# Fitting a helical minibinder to a biotin attachment protein

How can a helical binder grip a surface that offers few large hydrophobic side chains? This site on the biotin attachment protein of Georgenia subflava combines a loop rich in small residues, an arginine, several acidic groups and a modest nonpolar patch. A partner must accommodate both its shape and its charges.

Every structure and outcome here is computed, and no affinity is measured.

Target sequence: MGRRTGMTDVEFPTVDGSRACLTGLVSVWHVGDGERVEPGRVVAEVELGDVETEVLAPAAGVLRHLVSVDEISAQGVPIARVEQAEE

Starting binder, 85 residues: SPLGMSEEDIRRYARVLKELSDEEIRILVEDPDAEMRRIVNIAKEMGISGKDILRFTVKILEYALDNGMSPEETFNFIKDIIALA

Backbone model:
């Protein structure tokens, strides 16, 4: 039985004007699996083929990675989650 | 170059695309998202990062779109790039 009450997905960002494809990947994790974050903390950089952008933590809690660096992902797909253990 | 990359980098990355069959190249042209995992996996086996091969592949597809290339023209363009490897 879990005591934790919330989890918030961290999604691969979407960008206007993506023309060729939606595919991307995480190029850098700035926050490790199991580390605590606050909202607005930069947790990753992602590659969208022609741009690289930052991903921010959407909530406070413990960050869990769902993908590794260089693992294929896509715009709108979860790449991590934040577990709100003490909320 | 039209891709804004050195000849050496183009030849290196083109080796990844050279592993694709003609059918796989057609899929890349018509539905790139369906083929990207295969391309990245091939690249990693060759010691090429997923980031680098994704950027290379998207540059090709964006160039084709920017120049109004038909699917057949894009297919032939990719084959020409593969021939550099």
């Amino acid at each position: 039985m879990g005591r934790r009450t919330g989890m918030t997905d961290v999604e691969f960002p979407t960008v206007d004007g993506s023309r060729a494809c939606l595919t991307g990947l995480v190029s850098v994790w700035h926050v490790g699996d199991g580390e605590r974050v606050e909202p607005g903390r930069v947790v990753a950089e992602v590659e969208l083929g022609d741009v690289e952008t930052e991903v921010l933590a959407p909530a406070a809690g413990v960050l869990r990675h769902l993908v590794s660096v260089d693992e294929i992902s896509a715009q709108g797909v979860p790449i991590a989650r934040v577990e709100q253990a003490e909320e | 170059s039209p891709l804004g990359m050195s000849e050496e980098d183009i030849r290196r990355y083109a080796r990844v695309l050279k592993e694709l069959s003609d059918e796989e190249i057609r899929i890349l042209v018509e539905d790139p998202d369906a083929e990207m995992r295969r391309i990245v996996n091939i690249a990693k086996e060759m010691g090429i990062s997923g980031k680098d091969i994704l950027r290379f592949t998207v540059k090709i597809l964006e160039y084709a779109l920017d120049n109004g290339m038909s699917p057949e023209e894009t297919f032939n363009f990719i084959k020409d790039i593969i021939a550099l490897a």

The binder meets the site with helices 3 and 4. Each design is made from, and compared with, the best design so far.

## p.Leu54Asn/p.Leu65Gln

On binder helix 4, Leu54 rests against target Gly24 and Leu25, and Leu65 against target Arg19 and Ala20. With both swapped for amides, the design is predicted to be a much weaker binder.

Asn54 only grazes the target, Gln65 hydrogen-bonds to target Ser18, and binder Glu62 loses its hold on target Ala20. Lost nonpolar contact probably outweighs the new bond, though neither swap is isolated.

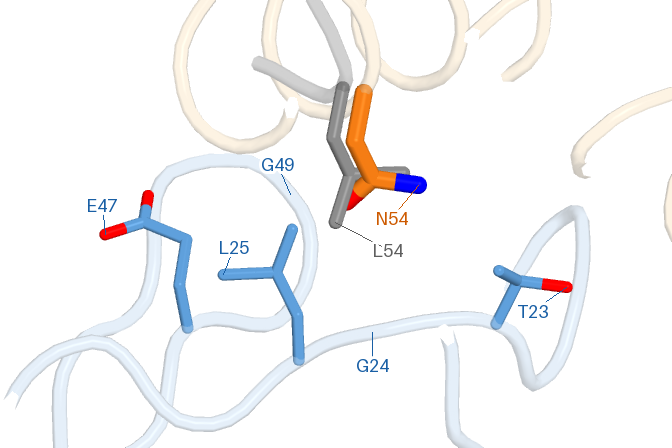
Close-up of p.Leu54Asn near target Gly24 and Leu25, with the old side chain gray, the new one orange and target residues blue. Only one of the repeated predictions is pictured each time, with dashes for its possible hydrogen bonds; the description keeps to bonds found in a majority of the models.

## p.Arg55Tyr

Binder Arg55, on helix 4, forms a salt bridge with target Glu47. In our computational screen, tyrosine here is predicted to weaken binding sharply.

Tyr55 lies against target Asp50 instead, and binder Glu62 again lets go of target Ala20. A neutral ring seems a poor substitute for a cation beside these acids.

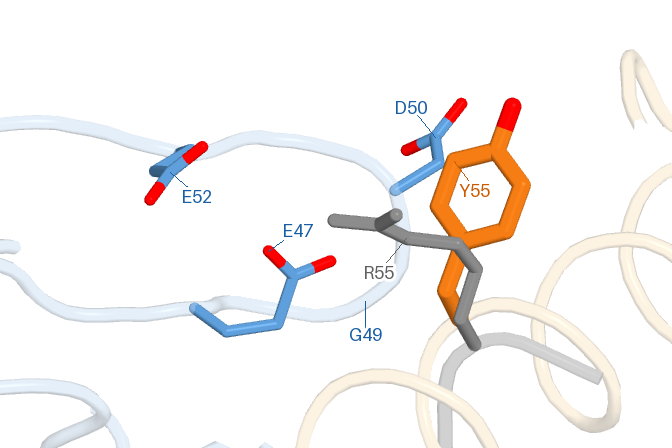
p.Arg55Tyr near target Glu47 and Asp50.

## p.Arg37Met

Binder Arg37, on helix 3, leans on target Ile72. Following its swap to methionine, predicted binding is reduced.

Met37 still touches that isoleucine, but hydrogen bonds vanish between binder Gly50 and target Asp70, and between binder Glu62 and target Ala20. The local contact does not explain these losses.

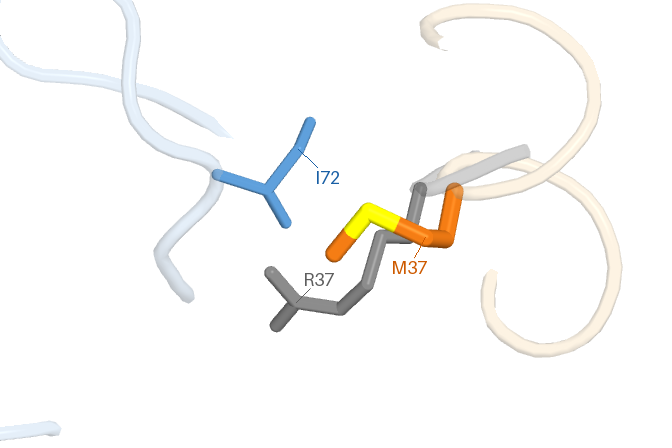
p.Arg37Met beside target Ile72.

## p.Gly50Val

Binder Gly50, on helix 4, hydrogen-bonds through its backbone to target Asp70. The valine variant is predicted to be the stronger binder.

Val50 brushes target Leu25, Asp70 and Ile72, and binder Lys51 gains a salt bridge with target Glu47. The glycine's hydrogen bond goes, as do binder Lys44's contacts with target Asp70 and binder Val40's with target Ile72. A small nonpolar group and the new charge pair may more than compensate. This becomes the best design so far.

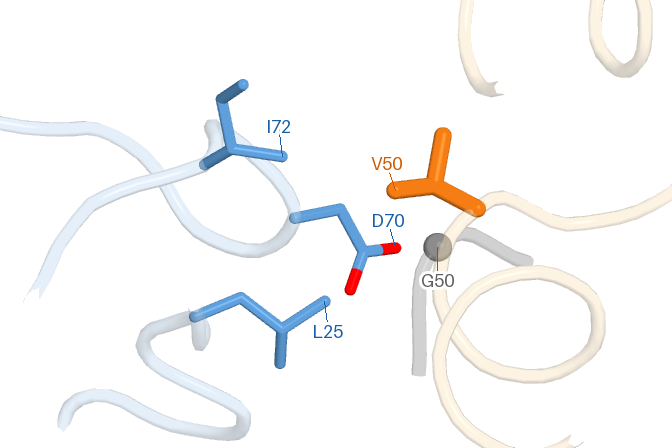
p.Gly50Val among target Leu25, Asp70 and Ile72.

## p.Lys51Arg

Binder Lys51, on helix 4, now touches and pairs with target Glu47. Our screen predicts that arginine here greatly weakens binding.

No reliable bound arrangement emerges. Since the charge is preserved, the bulkier guanidinium group may fit poorly, but there are no contacts to confirm this.

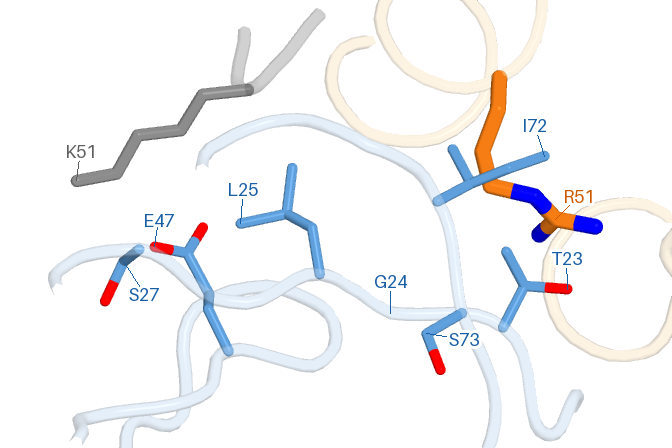
p.Lys51Arg laid onto the earlier design's pose, near target Leu25 and Glu47.

## p.Arg55Gln

Glutamine replaces binder Arg55, the other cation paired with target Glu47. Following this swap, predicted binding falls steeply.

The binder's placement becomes uncertain. Glutamine is polar but, like tyrosine, uncharged, so both results suggest that the salt bridge matters.

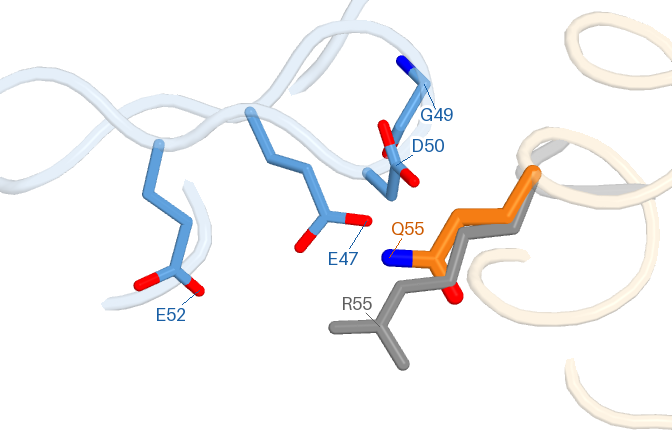
p.Arg55Gln laid onto the earlier design's pose, near target Glu47 and Glu52.

## p.Leu61Ile/p.Glu62Leu

On helix 4, binder Leu61 skims target Ala20. Binder Glu62 lies against target Arg19 and Ala20, forming a salt bridge with the first and a hydrogen bond to the backbone of the second. The double variant is predicted to be the weaker binder.

Ile61 settles against target Ala20, while Leu62 touches target Arg19, Ala20 and Asp50 but can make neither polar interaction. That loss is a plausible cause, although the swaps are not separated.

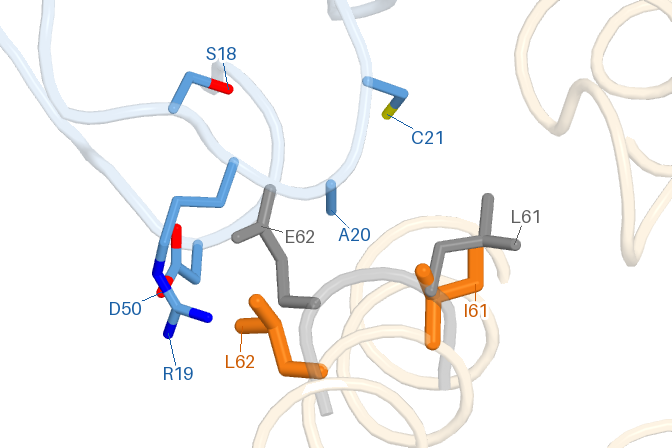
p.Leu61Ile/p.Glu62Leu near target Arg19, Ala20 and Asp50.

## p.Asp33Pro

Binder Asp33, on helix 3, nestles against target Cys21 and Leu22, hydrogen-bonding to the backbone of target Leu22 and Thr23 and to the threonine's side chain. In our screen, proline here is predicted to weaken binding severely.

The model finds no dependable docking position. Proline cannot reproduce the carboxylate's hydrogen bonds, which probably anchor this loop.

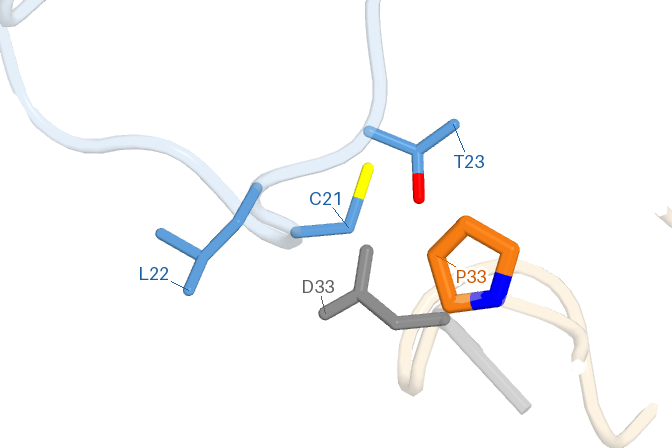
p.Asp33Pro laid onto the earlier design's pose, beside target Cys21, Leu22 and Thr23.

## p.Arg55Gln/p.Leu61Ile

This design changes binder Arg55, partner of target Glu47, together with binder Leu61, at the edge of target Ala20. Following the two swaps, predicted binding is greatly reduced.

The complex is again unresolved. p.Arg55Gln does this alone, so we learn only that isoleucine fails to rescue it.

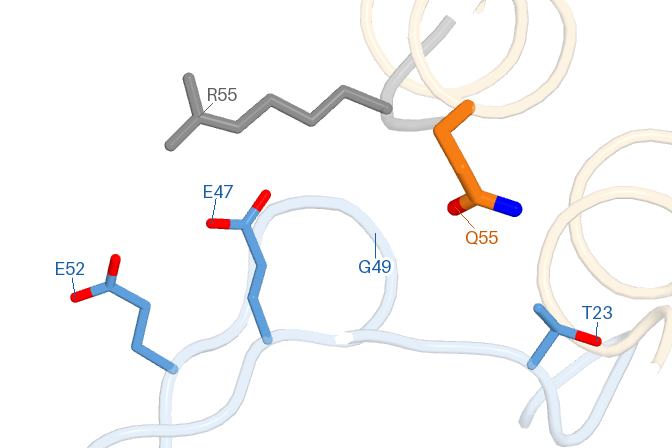
p.Arg55Gln laid onto the earlier design's pose, near target Glu47 and Gly49.

## p.Glu62Gly/p.Leu65Phe

Binder Glu62 and Leu65 both cover target Arg19 and Ala20, with the glutamate supplying the polar bonds. Carrying glycine and phenylalanine, the design is predicted to be a far weaker binder.

Gly62 hardly reaches target Ala20, and Phe65 sits against target Ser18 and Ala20. Neither engages target Arg19, which may explain the drop. Glycine also tends to destabilize helices.

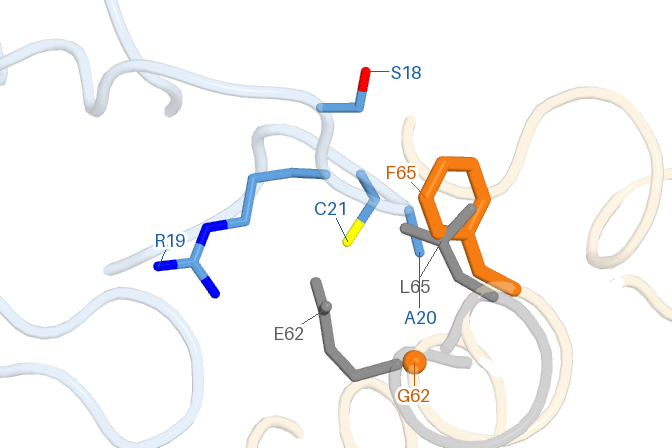
p.Glu62Gly/p.Leu65Phe along target Ser18, Arg19 and Ala20.

## p.Asp33Phe

An aromatic ring replaces binder Asp33, the hydrogen-bonding partner of target Leu22 and Thr23. Our screen predicts a large loss of binding.

No trustworthy bound geometry results. Proline and phenylalanine differ greatly in shape, yet both remove the carboxylate, pointing to its hydrogen bonds as the shared loss.

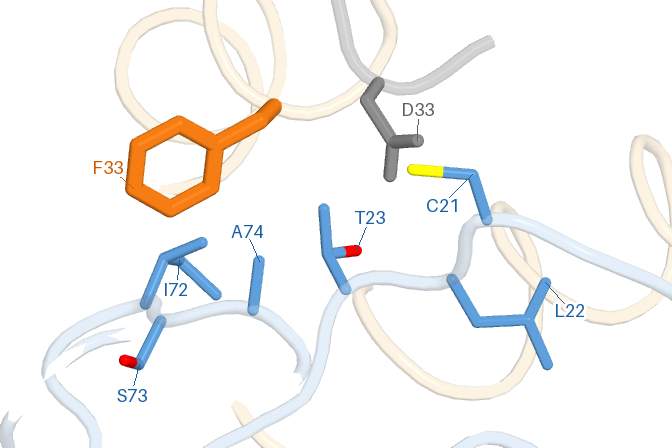
p.Asp33Phe near target Cys21, Leu22 and Thr23.

## p.Met36Ile/p.Val50Lys

Binder Met36, on helix 3, rests on target Thr23, while binder Val50 lightly touches target Leu25, Asp70 and Ile72. Following both swaps, predicted binding is sharply reduced.

The binder cannot be placed with confidence. Branched isoleucine may lack methionine's reach, or lysine may suit the partly nonpolar patch poorly. Either could be responsible.

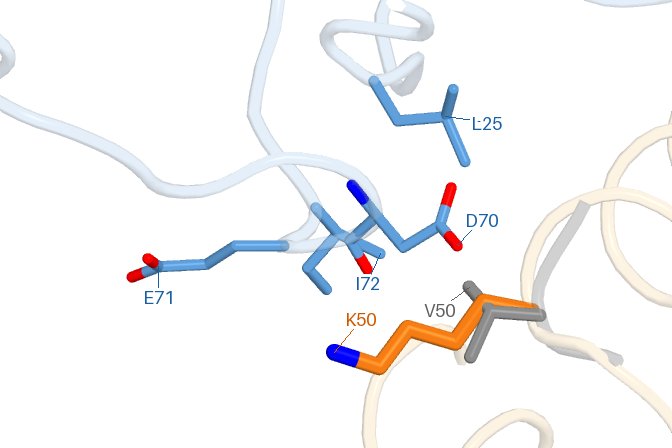
p.Val50Lys laid onto the earlier design's pose, near target Leu25, Asp70 and Ile72.

## p.Asp33Pro/p.Lys59Ala

Binder Asp33 bonds to target Leu22 and Thr23, and binder Lys59, on helix 4, forms a salt bridge with target Asp50 in the best design so far. This double variant is predicted to bind much more weakly.

Its position on the target is uncertain. p.Asp33Pro alone has the same effect, leaving the alanine's contribution unknown.

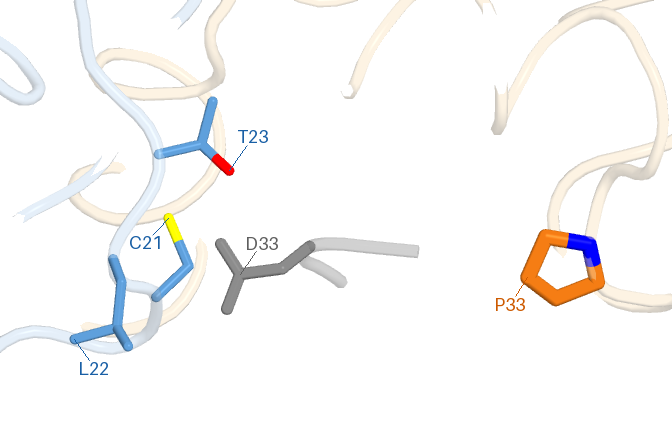
p.Asp33Pro laid onto the earlier design's pose, by target Cys21, Leu22 and Thr23.

## p.Leu65Phe

Here only binder Leu65 changes, where it meets target Arg19 and Ala20. In our screen, the swap is predicted to weaken binding.

Phe65 keeps both contacts and adds target Ser18, so the contacts do not explain the decline. The penalty is smaller than with p.Glu62Gly/p.Leu65Phe, suggesting that the glycine adds its own cost.

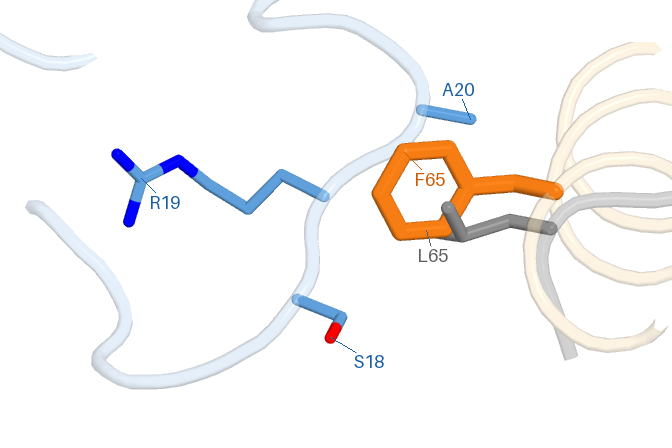
p.Leu65Phe against target Ser18, Arg19 and Ala20.

## p.Met36Gly/p.Val50Arg

This design swaps binder Met36, which covers target Thr23, and binder Val50, beside target Leu25, Asp70 and Ile72. Following these changes, predicted binding drops heavily.

No convincing complex forms in the model. Glycine removes a nonpolar side chain and arginine introduces a large charged one, but their effects cannot be separated.

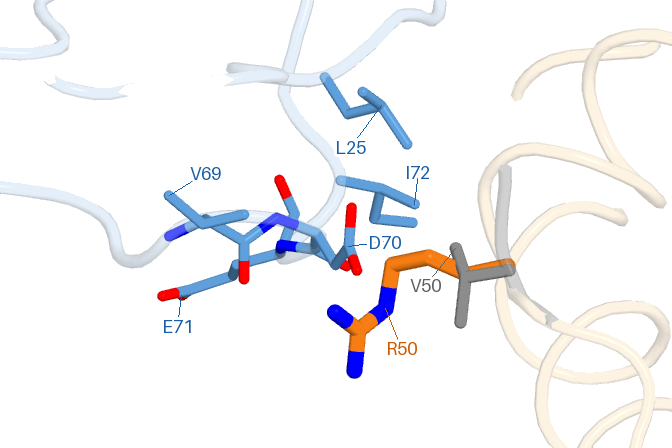
p.Val50Arg laid onto the earlier design's pose, near target Leu25, Asp70 and Ile72.

## p.Lys59Pro

Proline replaces binder Lys59, the salt-bridge partner of target Asp50. The variant is predicted to be neither clearly stronger nor clearly weaker.

Pro59 makes no consistent target contact, while binder Leu54 gains contact with target Thr23 and binder Val58 with target Cys21. The bridge may be dispensable, or these gains may offset it. The swap is not carried forward.

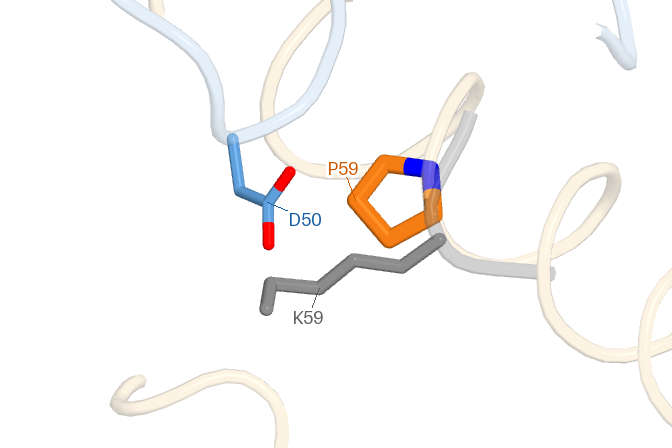
p.Lys59Pro near target Asp50.

## p.Val58His/p.Glu62Asp

On helix 4, binder Val58 touches target Gly49, and binder Glu62 bonds to target Arg19 and Ala20. In our screen, this pair of swaps is predicted to strengthen binding.

His58 contacts target Cys21, Leu48 and Gly49 and hydrogen-bonds to the backbone of target Thr23. The shorter Asp62 keeps both of glutamate's polar interactions. Binder Met36, Val40 and Leu54 also gain contact with target Cys21, Ile72 and Gly24, respectively. Histidine plausibly bridges two stretches of the site while aspartate preserves the charge pair, though neither earns sole credit. Both are carried forward.

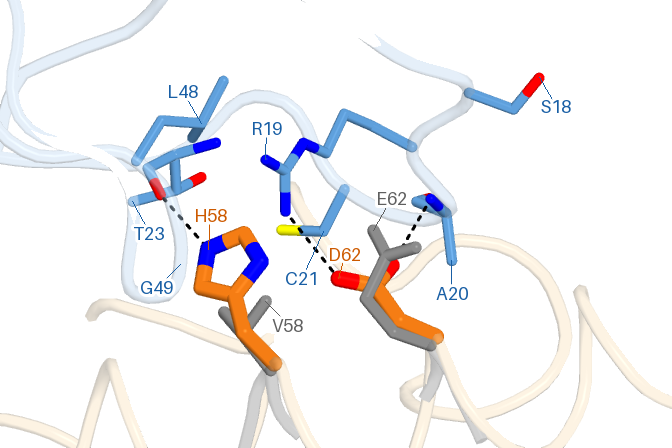
p.Val58His/p.Glu62Asp near target Arg19, Ala20, Cys21, Thr23, Leu48 and Gly49.

## The resulting binder

The best design overall carries p.Gly50Val/p.Val58His/p.Glu62Asp. It is predicted to bind far better than the starting design, with a confidently modelled interface.

Final sequence: SPLGMSEEDIRRYARVLKELSDEEIRILVEDPDAEMRRIVNIAKEMGISVKDILRFTHKILDYALDNGMSPEETFNFIKDIIALA

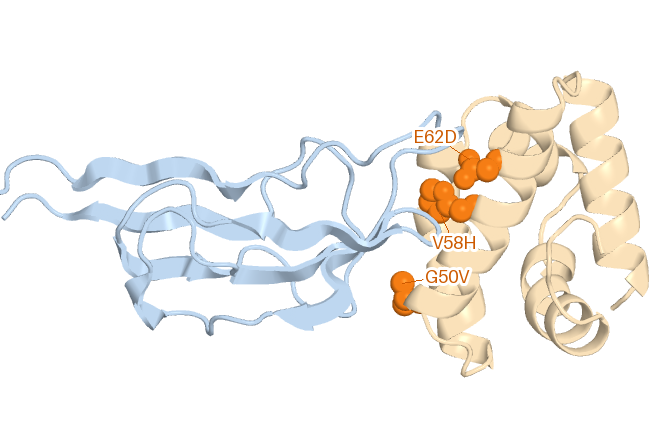
The whole final complex, with the target pale blue, the binder pale orange and the side chains that differ from the start as orange spheres.

## What this target wants

The predictions favor precisely placed polar groups. Binder Asp33 supplies hydrogen bonds to target Leu22 and Thr23, an acid at binder position 62 engages target Arg19 and Ala20, and binder Lys51 and Arg55 pair with target Glu47.

Around these, they favor a small nonpolar valine at binder position 50, against target Leu25, and a histidine at 58, tested only alongside Asp62. They also support retaining binder Arg37 and Leu65 and, on evidence from paired swaps only, Met36 and Leu54. Binder Lys59 appears less important.

The predictions argue against removing the carboxylate at binder position 33 or 62, neutralizing 55, or enlarging 65 to phenylalanine. Long cations at 50 remain suspect but unisolated, and even arginine for lysine at 51 is strongly disfavored, so matching charge alone appears insufficient.